# Design review: a minibinder for protein LZIC-like

The target is protein LZIC-like from Cecidomyiini, possibly a single domain of it.

Target sequence: MANETIIKNLENQLQRLVQQSADLEECKNDLTEEEYESMKDETLEQIKEFTGTLDRLNKGDVTLNSKISSMRDVIRKAIANSFNTLEMIRIAGDQSLNEQANRLASLEESYQLKKISTDEYNNKKREVLLQLVDFGYTLSLADKKFLDNQTDSEILENLRSVDDGLN

Starting binder: DEEESESDRRRERREALREYIIQASLSILAIELQVEAAQNPDSEPYFEEFRRARDAGSSPAELIALLQPILRRIRRR

The predicted pose of the binder on its target:
């Protein structure tokens, strides 16, 4: 009874957050860079608060797991254009991907501390991201471009080398 | 006229988005307190305080200002 009202309110709010995320990206060119980043950060905090509420509700009533899991999927897809894949996994609270999330976090930390080379970072990051693709999970837009840029850069570099040698 | 009309449309879009964000913030905080009150009887008086302020006609900004300190205390427990 009380949970039904709460679920309806959560579904309505989820709809609003999805639309807000889409509108923010659509209006990006109408905003200064500072305005856009500020609104994006606020939207991120709103989503984090929303998923925290989903977690709290789920702990109180495990029969809602399917509905809550569906809402997490909607959140993940709605933020794929704005956040990287690690952020998407953690914001949506998808525990089945904890191993992959931990590997991405460890790689980022090691790279920031200069413990691994850029080549090692790129190779290991590619491996984790491709594993997620093999599992059928949606990557962030930025990480899709990361994978595409590695392939495109390698192809372009090979074409440039051949052209220089044949010219 | 056309240049002013385009500038007015951009300003209106920015204001609409800002208002949308405020409404979303209020709804998220209200739902979080609703969930907390449903699960913890000690928190029911906080939800009643929110409902009284809403029913008294408080603005969204006033309601957000009411809810944030309540939820910060609850989250720290």

All structures and outcomes here were computed from predicted interfaces rather than measured.

## Contacts along the binder's first helix

Round 1 made the edit Leu17→Asn in the starting binder, the initial baseline. The leucine had packed against target Leu24 and Met39. Predicted affinity fell sharply, and the baseline stood. The variant could not be placed on the target with confidence, so its contacts are unknown. A small polar amide was probably a poor substitute for leucine against this hydrophobic patch.

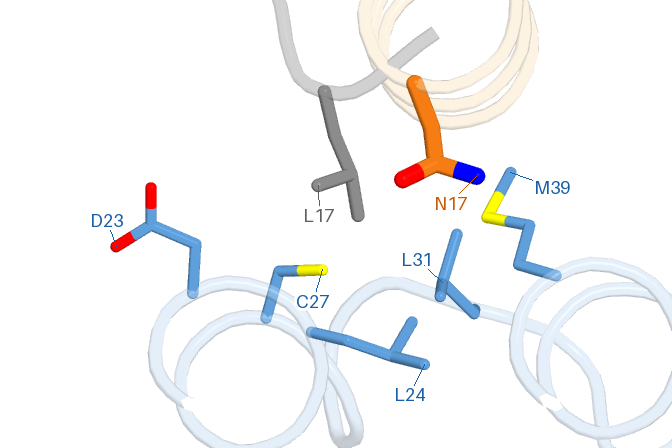
Leu17→Asn near target Leu24, Cys27 and Met39, with the old side chain in gray, the new one in orange and target residues in blue. The close-ups each come from a single predicted structure, whose polar contacts are dashed; the discussion ignores those that don't recur across predictions.

Round 2 tested Gln39→Thr, replacing a glutamine that hydrogen-bonded to the backbone of target Arg56. This variant's modelled binding was weaker than the baseline's, and it was dropped. Threonine made no lasting contact with the target, most likely because its hydroxyl could not reach as far as the glutamine amide.

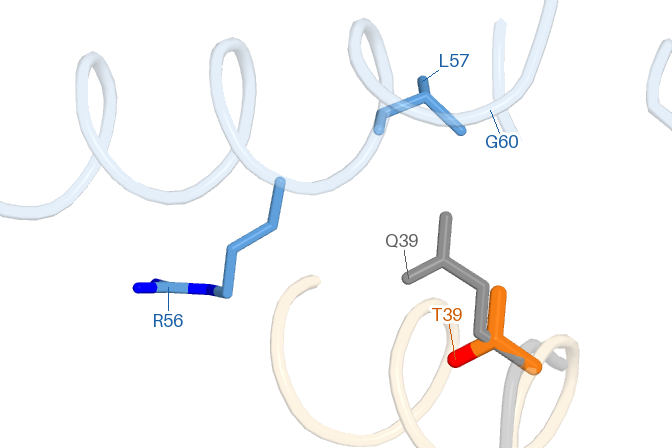
Gln39→Thr beside target Arg56, Leu57 and Gly60.

Round 3 combined Arg13→Tyr/Leu29→Val. Arg13 had packed on target Cys27 and formed a salt bridge with Asp30, while Leu29 only grazed target Glu49. With both edits in place, the binder was predicted to underperform the baseline, which was retained. Tyrosine kept the Cys27 packing without the salt bridge, and valine had no consistent contact. The lost charge pair is a plausible cause, though neither edit was tested alone.

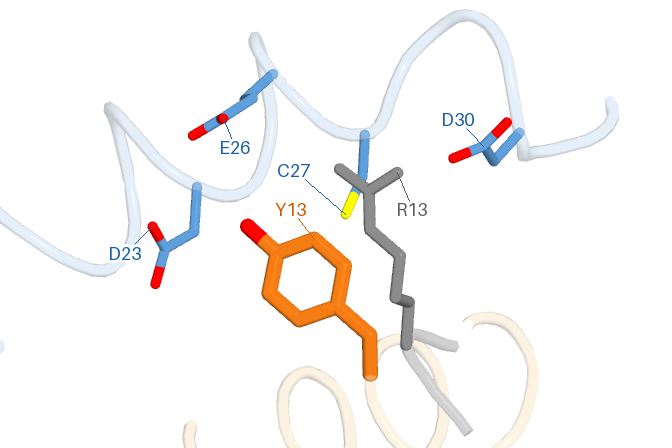
Arg13→Tyr near target Asp23, Glu26, Cys27 and Asp30.

Round 4 introduced Ala38→Ser at a position that just brushed target Ile6. Predicted affinity rose, and the variant became the baseline. Serine touched Ile6 as lightly as alanine had, and binder Val35 lost its packing on that residue. These contacts do not explain the gain.

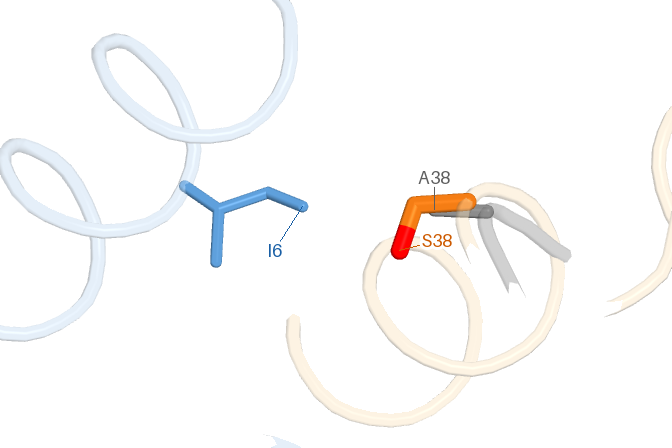
Ala38→Ser next to target Ile6.

## The polar surface from target Gln13 to Arg56

Round 5 paired Ala24→Ser/Glu32→Ser. Ala24 had rested against target Arg16, and Glu32 had both packed and formed a salt bridge with target Arg56. Computed binding was stronger than the baseline's, so both edits were carried forward alongside Ser38.

Ser24 hydrogen-bonded to target Gln13, Arg16 and Gln20, and Ser32 to target Glu49 and Arg56. Binder Tyr20 gained a backbone hydrogen bond to Arg16, and Val35 recovered its packing on target Ile6. A hydroxyl can both donate and accept hydrogen bonds, which may suit this mixture of amides and opposite charges. The benefit cannot be assigned to either serine alone.

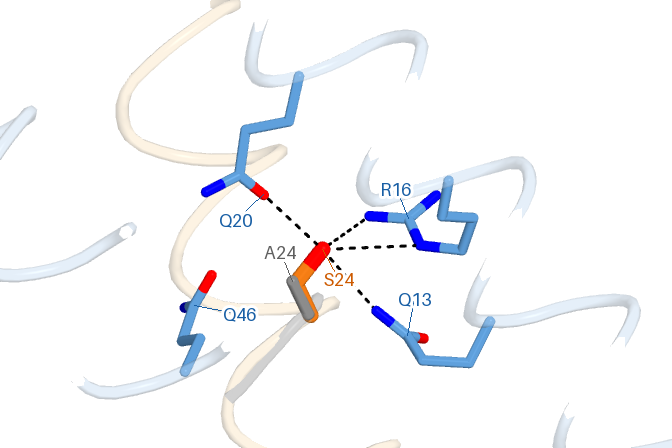
Ala24→Ser among target Gln13, Arg16, Gln20 and Gln46.

## The patch around target Leu24 and Met39

Round 6 tried Leu17→Met, where the baseline's leucine packed on target Leu24, Cys27 and Met39. The resulting binder was predicted to match the baseline and was not adopted. Methionine kept those partners and also reached target Gln20 and Asp23, while binder Arg18 lost its salt bridge to target Glu35. Together with the asparagine result, this suggested that the position needs hydrophobic bulk but allows some freedom of shape.

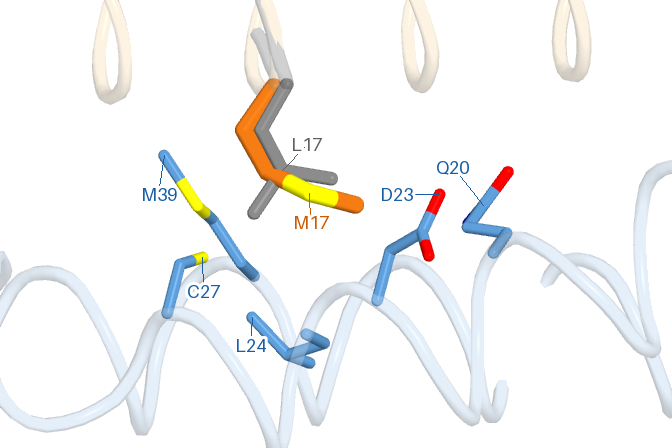
Leu17→Met against target Gln20, Asp23, Leu24, Cys27 and Met39.

## Around target Gln13 and Arg16

Round 7 made Arg18→Gln/Ser24→Asp. Arg18 had formed a salt bridge with target Glu35 and packed on Met39, and Ser24 had hydrogen-bonded to target Gln13, Arg16 and Gln20. Predicted affinity was flat, leaving the baseline in place. Glutamine kept only the Met39 packing. Aspartate retained the Gln13 bond, lost the Gln20 bond, and met Arg16 through packing and a salt bridge. The charge pairs gained and lost may have offset each other, or neither may have mattered much.

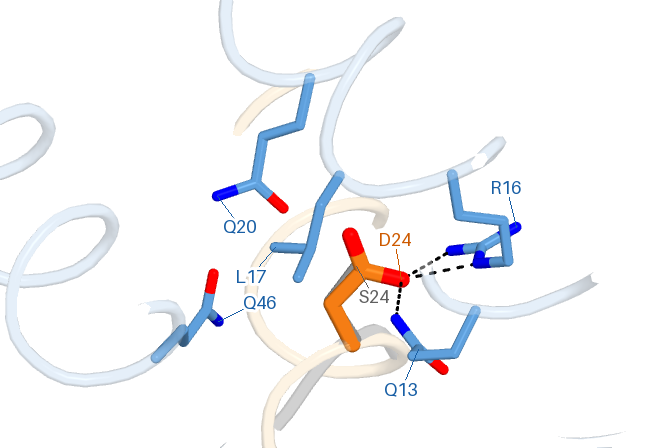
Ser24→Asp near target Gln13, Arg16, Leu17, Gln20 and Gln46.

Round 8 examined Ile28→Thr, changing a residue that packed on target Gln13, Leu17, Gln46 and Glu49. Modelled binding was on par with the baseline, so isoleucine stayed. Threonine lost the contact with target Leu17 but hydrogen-bonded to Gln13 and still packed on Gln46 and Glu49. Neighbouring bonds shifted, with binder Ser24 releasing Arg16 and taking over the Gln46 hydrogen bond from Ser25. The largely polar surroundings probably let hydrogen bonding make up for reduced packing.

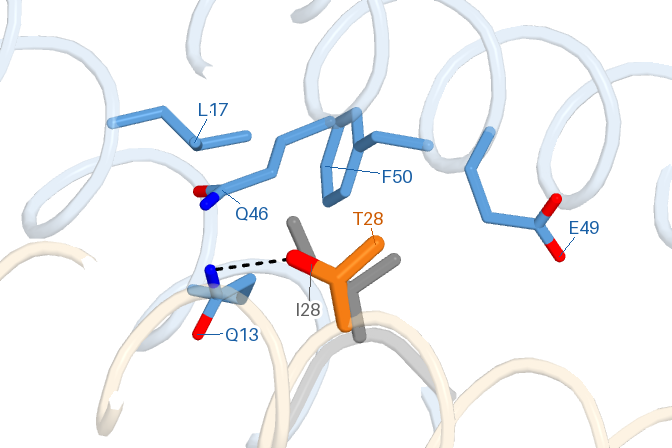
Ile28→Thr among target Gln13, Leu17, Gln46, Glu49 and Phe50.

Round 9 combined Glu19→Ala/Tyr20→Arg. Glu19 had no persistent target contact, whereas Tyr20 packed on target Arg16, Gln19 and Gln20 and shared backbone-mediated hydrogen bonds with Arg16. With these edits, the binder was expected to equal the baseline, which remained unchanged. Alanine also made no regular contact. Arginine replaced the tyrosine's interactions with a salt bridge to target Asp23, and binder Ser24 lost its bond to Arg16. The new charge pair may have compensated for those losses.

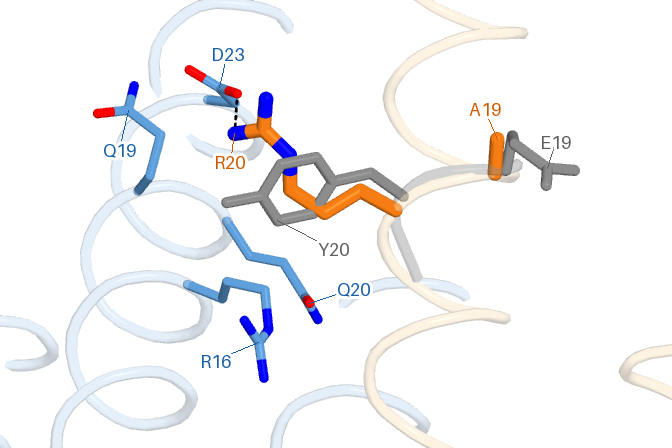
Glu19→Ala/Tyr20→Arg, shown with target Arg16, Gln19, Gln20 and Asp23.

## Near target Asp23, Asp30 and Glu42

Round 10 tested Arg13→Tyr/Ile21→Glu. Arg13 had engaged target Cys27 and Asp30. Ile21 had packed on target Gln20, Met39 and Glu42, with its backbone hydrogen-bonded to Gln46. Predicted affinity went down, and the pair was discarded.

Tyrosine packed on Cys27 and Asp30 but again gave up the salt bridge. Glutamate lost the Gln20 packing and brought a negative charge close to Glu42. Elsewhere, binder Tyr20 traded its hydrogen bonds with Arg16 for contacts with Asp23, and Arg18 lost its bridge to target Glu35. Charge repulsion and the missing Asp30 bridge could both have contributed, but the effects were not separated.

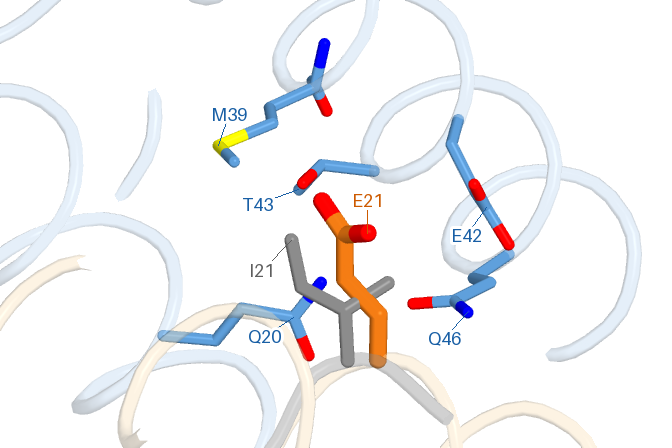
Ile21→Glu near target Gln20, Met39, Glu42, Thr43 and Gln46.

Round 11 took Tyr20→Arg alone, again removing the ring that lay against target Arg16, Gln19 and Gln20. Computed binding was comparable to the baseline's, and tyrosine was kept. Arginine once more paired with target Asp23, while binder Ser27 gained a hydrogen bond to Arg16 and Ser24 lost its own. The agreement with round 9 suggested that aromatic packing and a salt bridge serve about equally here, and that Glu19→Ala had mattered little.

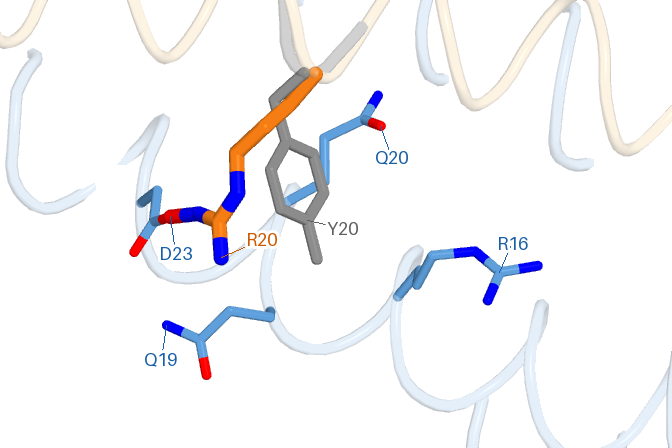
Tyr20→Arg beside target Arg16, Gln19, Gln20 and Asp23.

## The target's amino-terminal helix and the binder's third helix

Round 12 paired Gln34→His/Arg75→Glu. Gln34 had packed on target Ile6 and hydrogen-bonded to Asn9. Arg75, on the binder's third helix, had formed a salt bridge with target Glu49 while lying near the like-charged Arg56. The edited binder was predicted to perform much like the baseline and was set aside. Histidine packed on target Thr5 and Ile6 without the Asn9 bond, and glutamate made no sustained contact. Removing Arg75's attraction and repulsion together may have had little net effect.

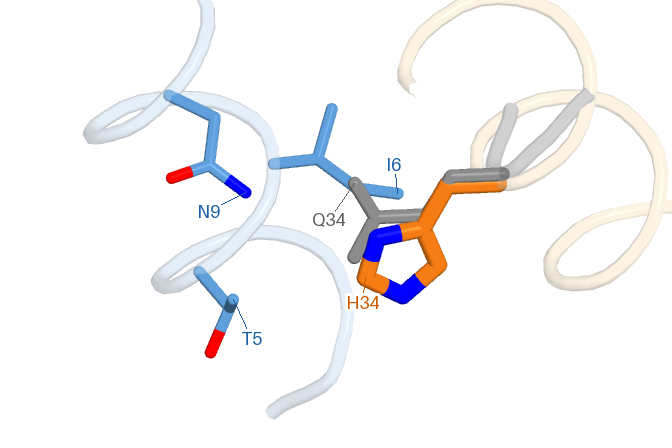
Gln34→His near target Thr5, Ile6 and Asn9.

Round 13 made Ser24→Glu, replacing the hydroxyl bonded to target Gln13, Arg16 and Gln20. Predicted affinity held level, and serine stayed. Like aspartate, glutamate kept the Gln13 bond and formed a salt bridge with Arg16. Other contacts shifted: binder Glu36 gained a bridge to target Arg56, for example, while binder Leu17 lost its packing on target Leu24. Position 24 seemed to accept either a hydroxyl or a carboxylate, with no evident advantage from the charge.

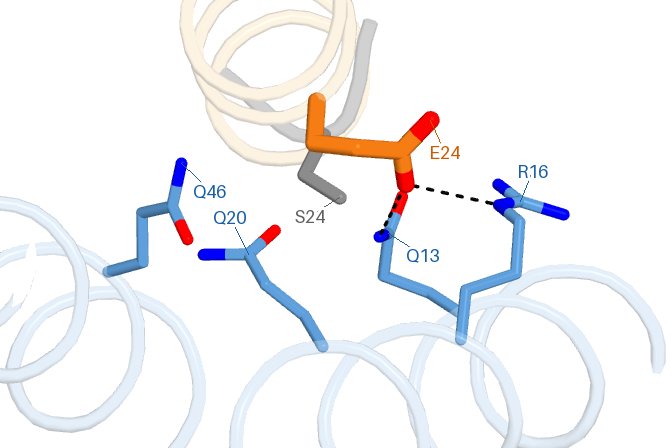
Ser24→Glu among target Gln13, Arg16, Gln20 and Gln46.

## The edge around target Asp30 and Glu35

Round 14 tried Arg10→His. In the baseline, the arginine packed on target Asp30 without the salt bridge seen in the starting design. Modelled binding was about equal to the baseline's, and the edit was not kept. Histidine packed on Asp30 too, suggesting that this contact did not require arginine's charge.

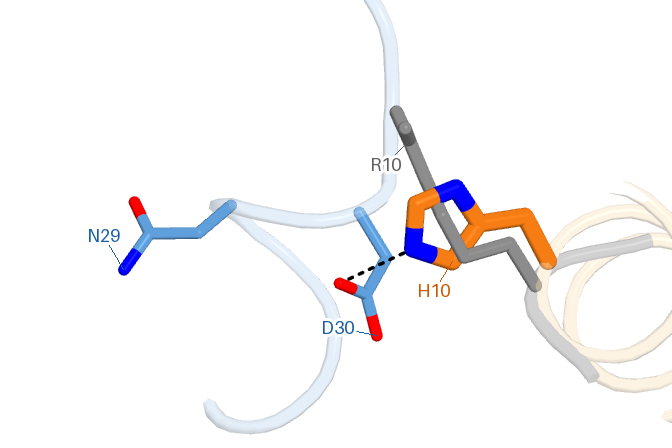
Arg10→His beside target Asn29 and Asp30.

Round 15 combined Arg14→Glu/Ser27→Ile. Arg14 had packed on target Leu31 and formed a salt bridge with Glu35, and Ser27 had hydrogen-bonded to target Gln13. With both edits, the binder was predicted to keep pace with the baseline, which stood. Glutamate packed on Leu31 and Met39 but placed like charges together at Glu35. Isoleucine packed on Gln13 and Arg16, as binder Gln23 gained packing on Arg16 and Ser24 lost its Gln13 bond. Added packing may have balanced the poorer electrostatics.

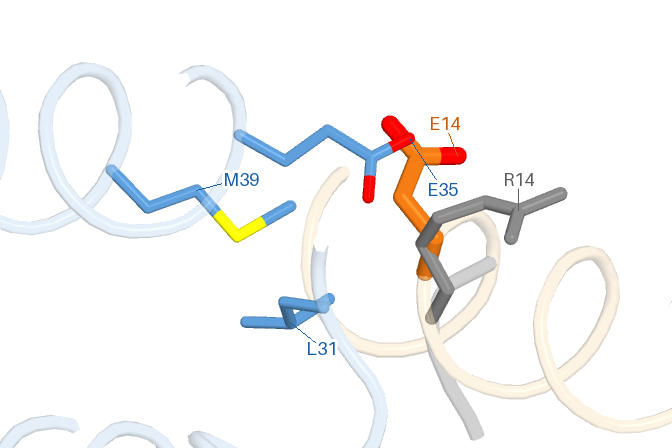
Arg14→Glu near target Leu31, Glu35 and Met39.

## The resulting interface

The best design was the round 5 baseline, carrying Ala24→Ser/Glu32→Ser/Ala38→Ser. Its interface was modelled with confidence, and its predicted binding was far better than the starting binder's.

Final binder: DEEESESDRRRERREALREYIIQSSLSILAISLQVEASQNPDSEPYFEEFRRARDAGSSPAELIALLQPILRRIRRR

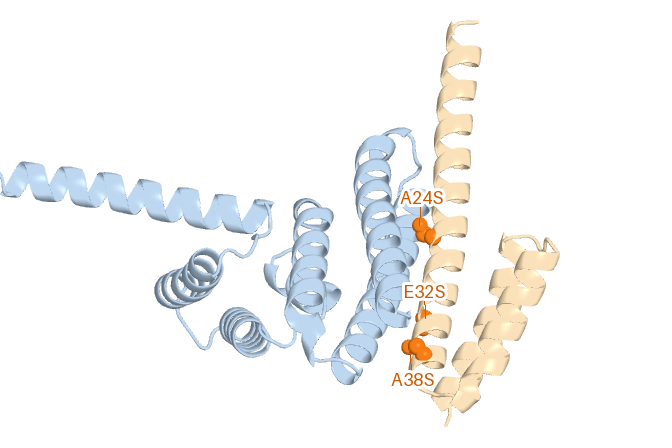
The whole final complex, with the target in pale blue, the binder in pale orange and side chains that differ from the start as orange spheres.

The predictions favor a long binder helix with a hydrophobic anchor at position 17, either leucine or methionine, against target Leu24, Cys27 and Met39. Glutamine at binder position 39 was preferred to threonine, probably for its reach to the target's Arg56 backbone. Binder Ile31 and Val35 supplied further packing, around target Leu10 and Leu57 respectively, but were never varied.

The polar surface favored serines at binder positions 24 and 32 as a pair, facing target Gln13, Arg16 and Gln20 and target Glu49 and Arg56. Serine was also favored at 38, for no clear reason. Position 24 tolerated acidic residues, and binder positions 10, 20 and 28 accepted histidine, arginine and threonine without predicted gain.

The predictions argue most strongly against a small polar residue at binder position 17, and also against shortening binder Gln39. On less direct evidence from paired edits, they favor keeping binder Arg13 opposite target Asp30, keeping binder Ile21, and avoiding a negative charge beside target Glu42.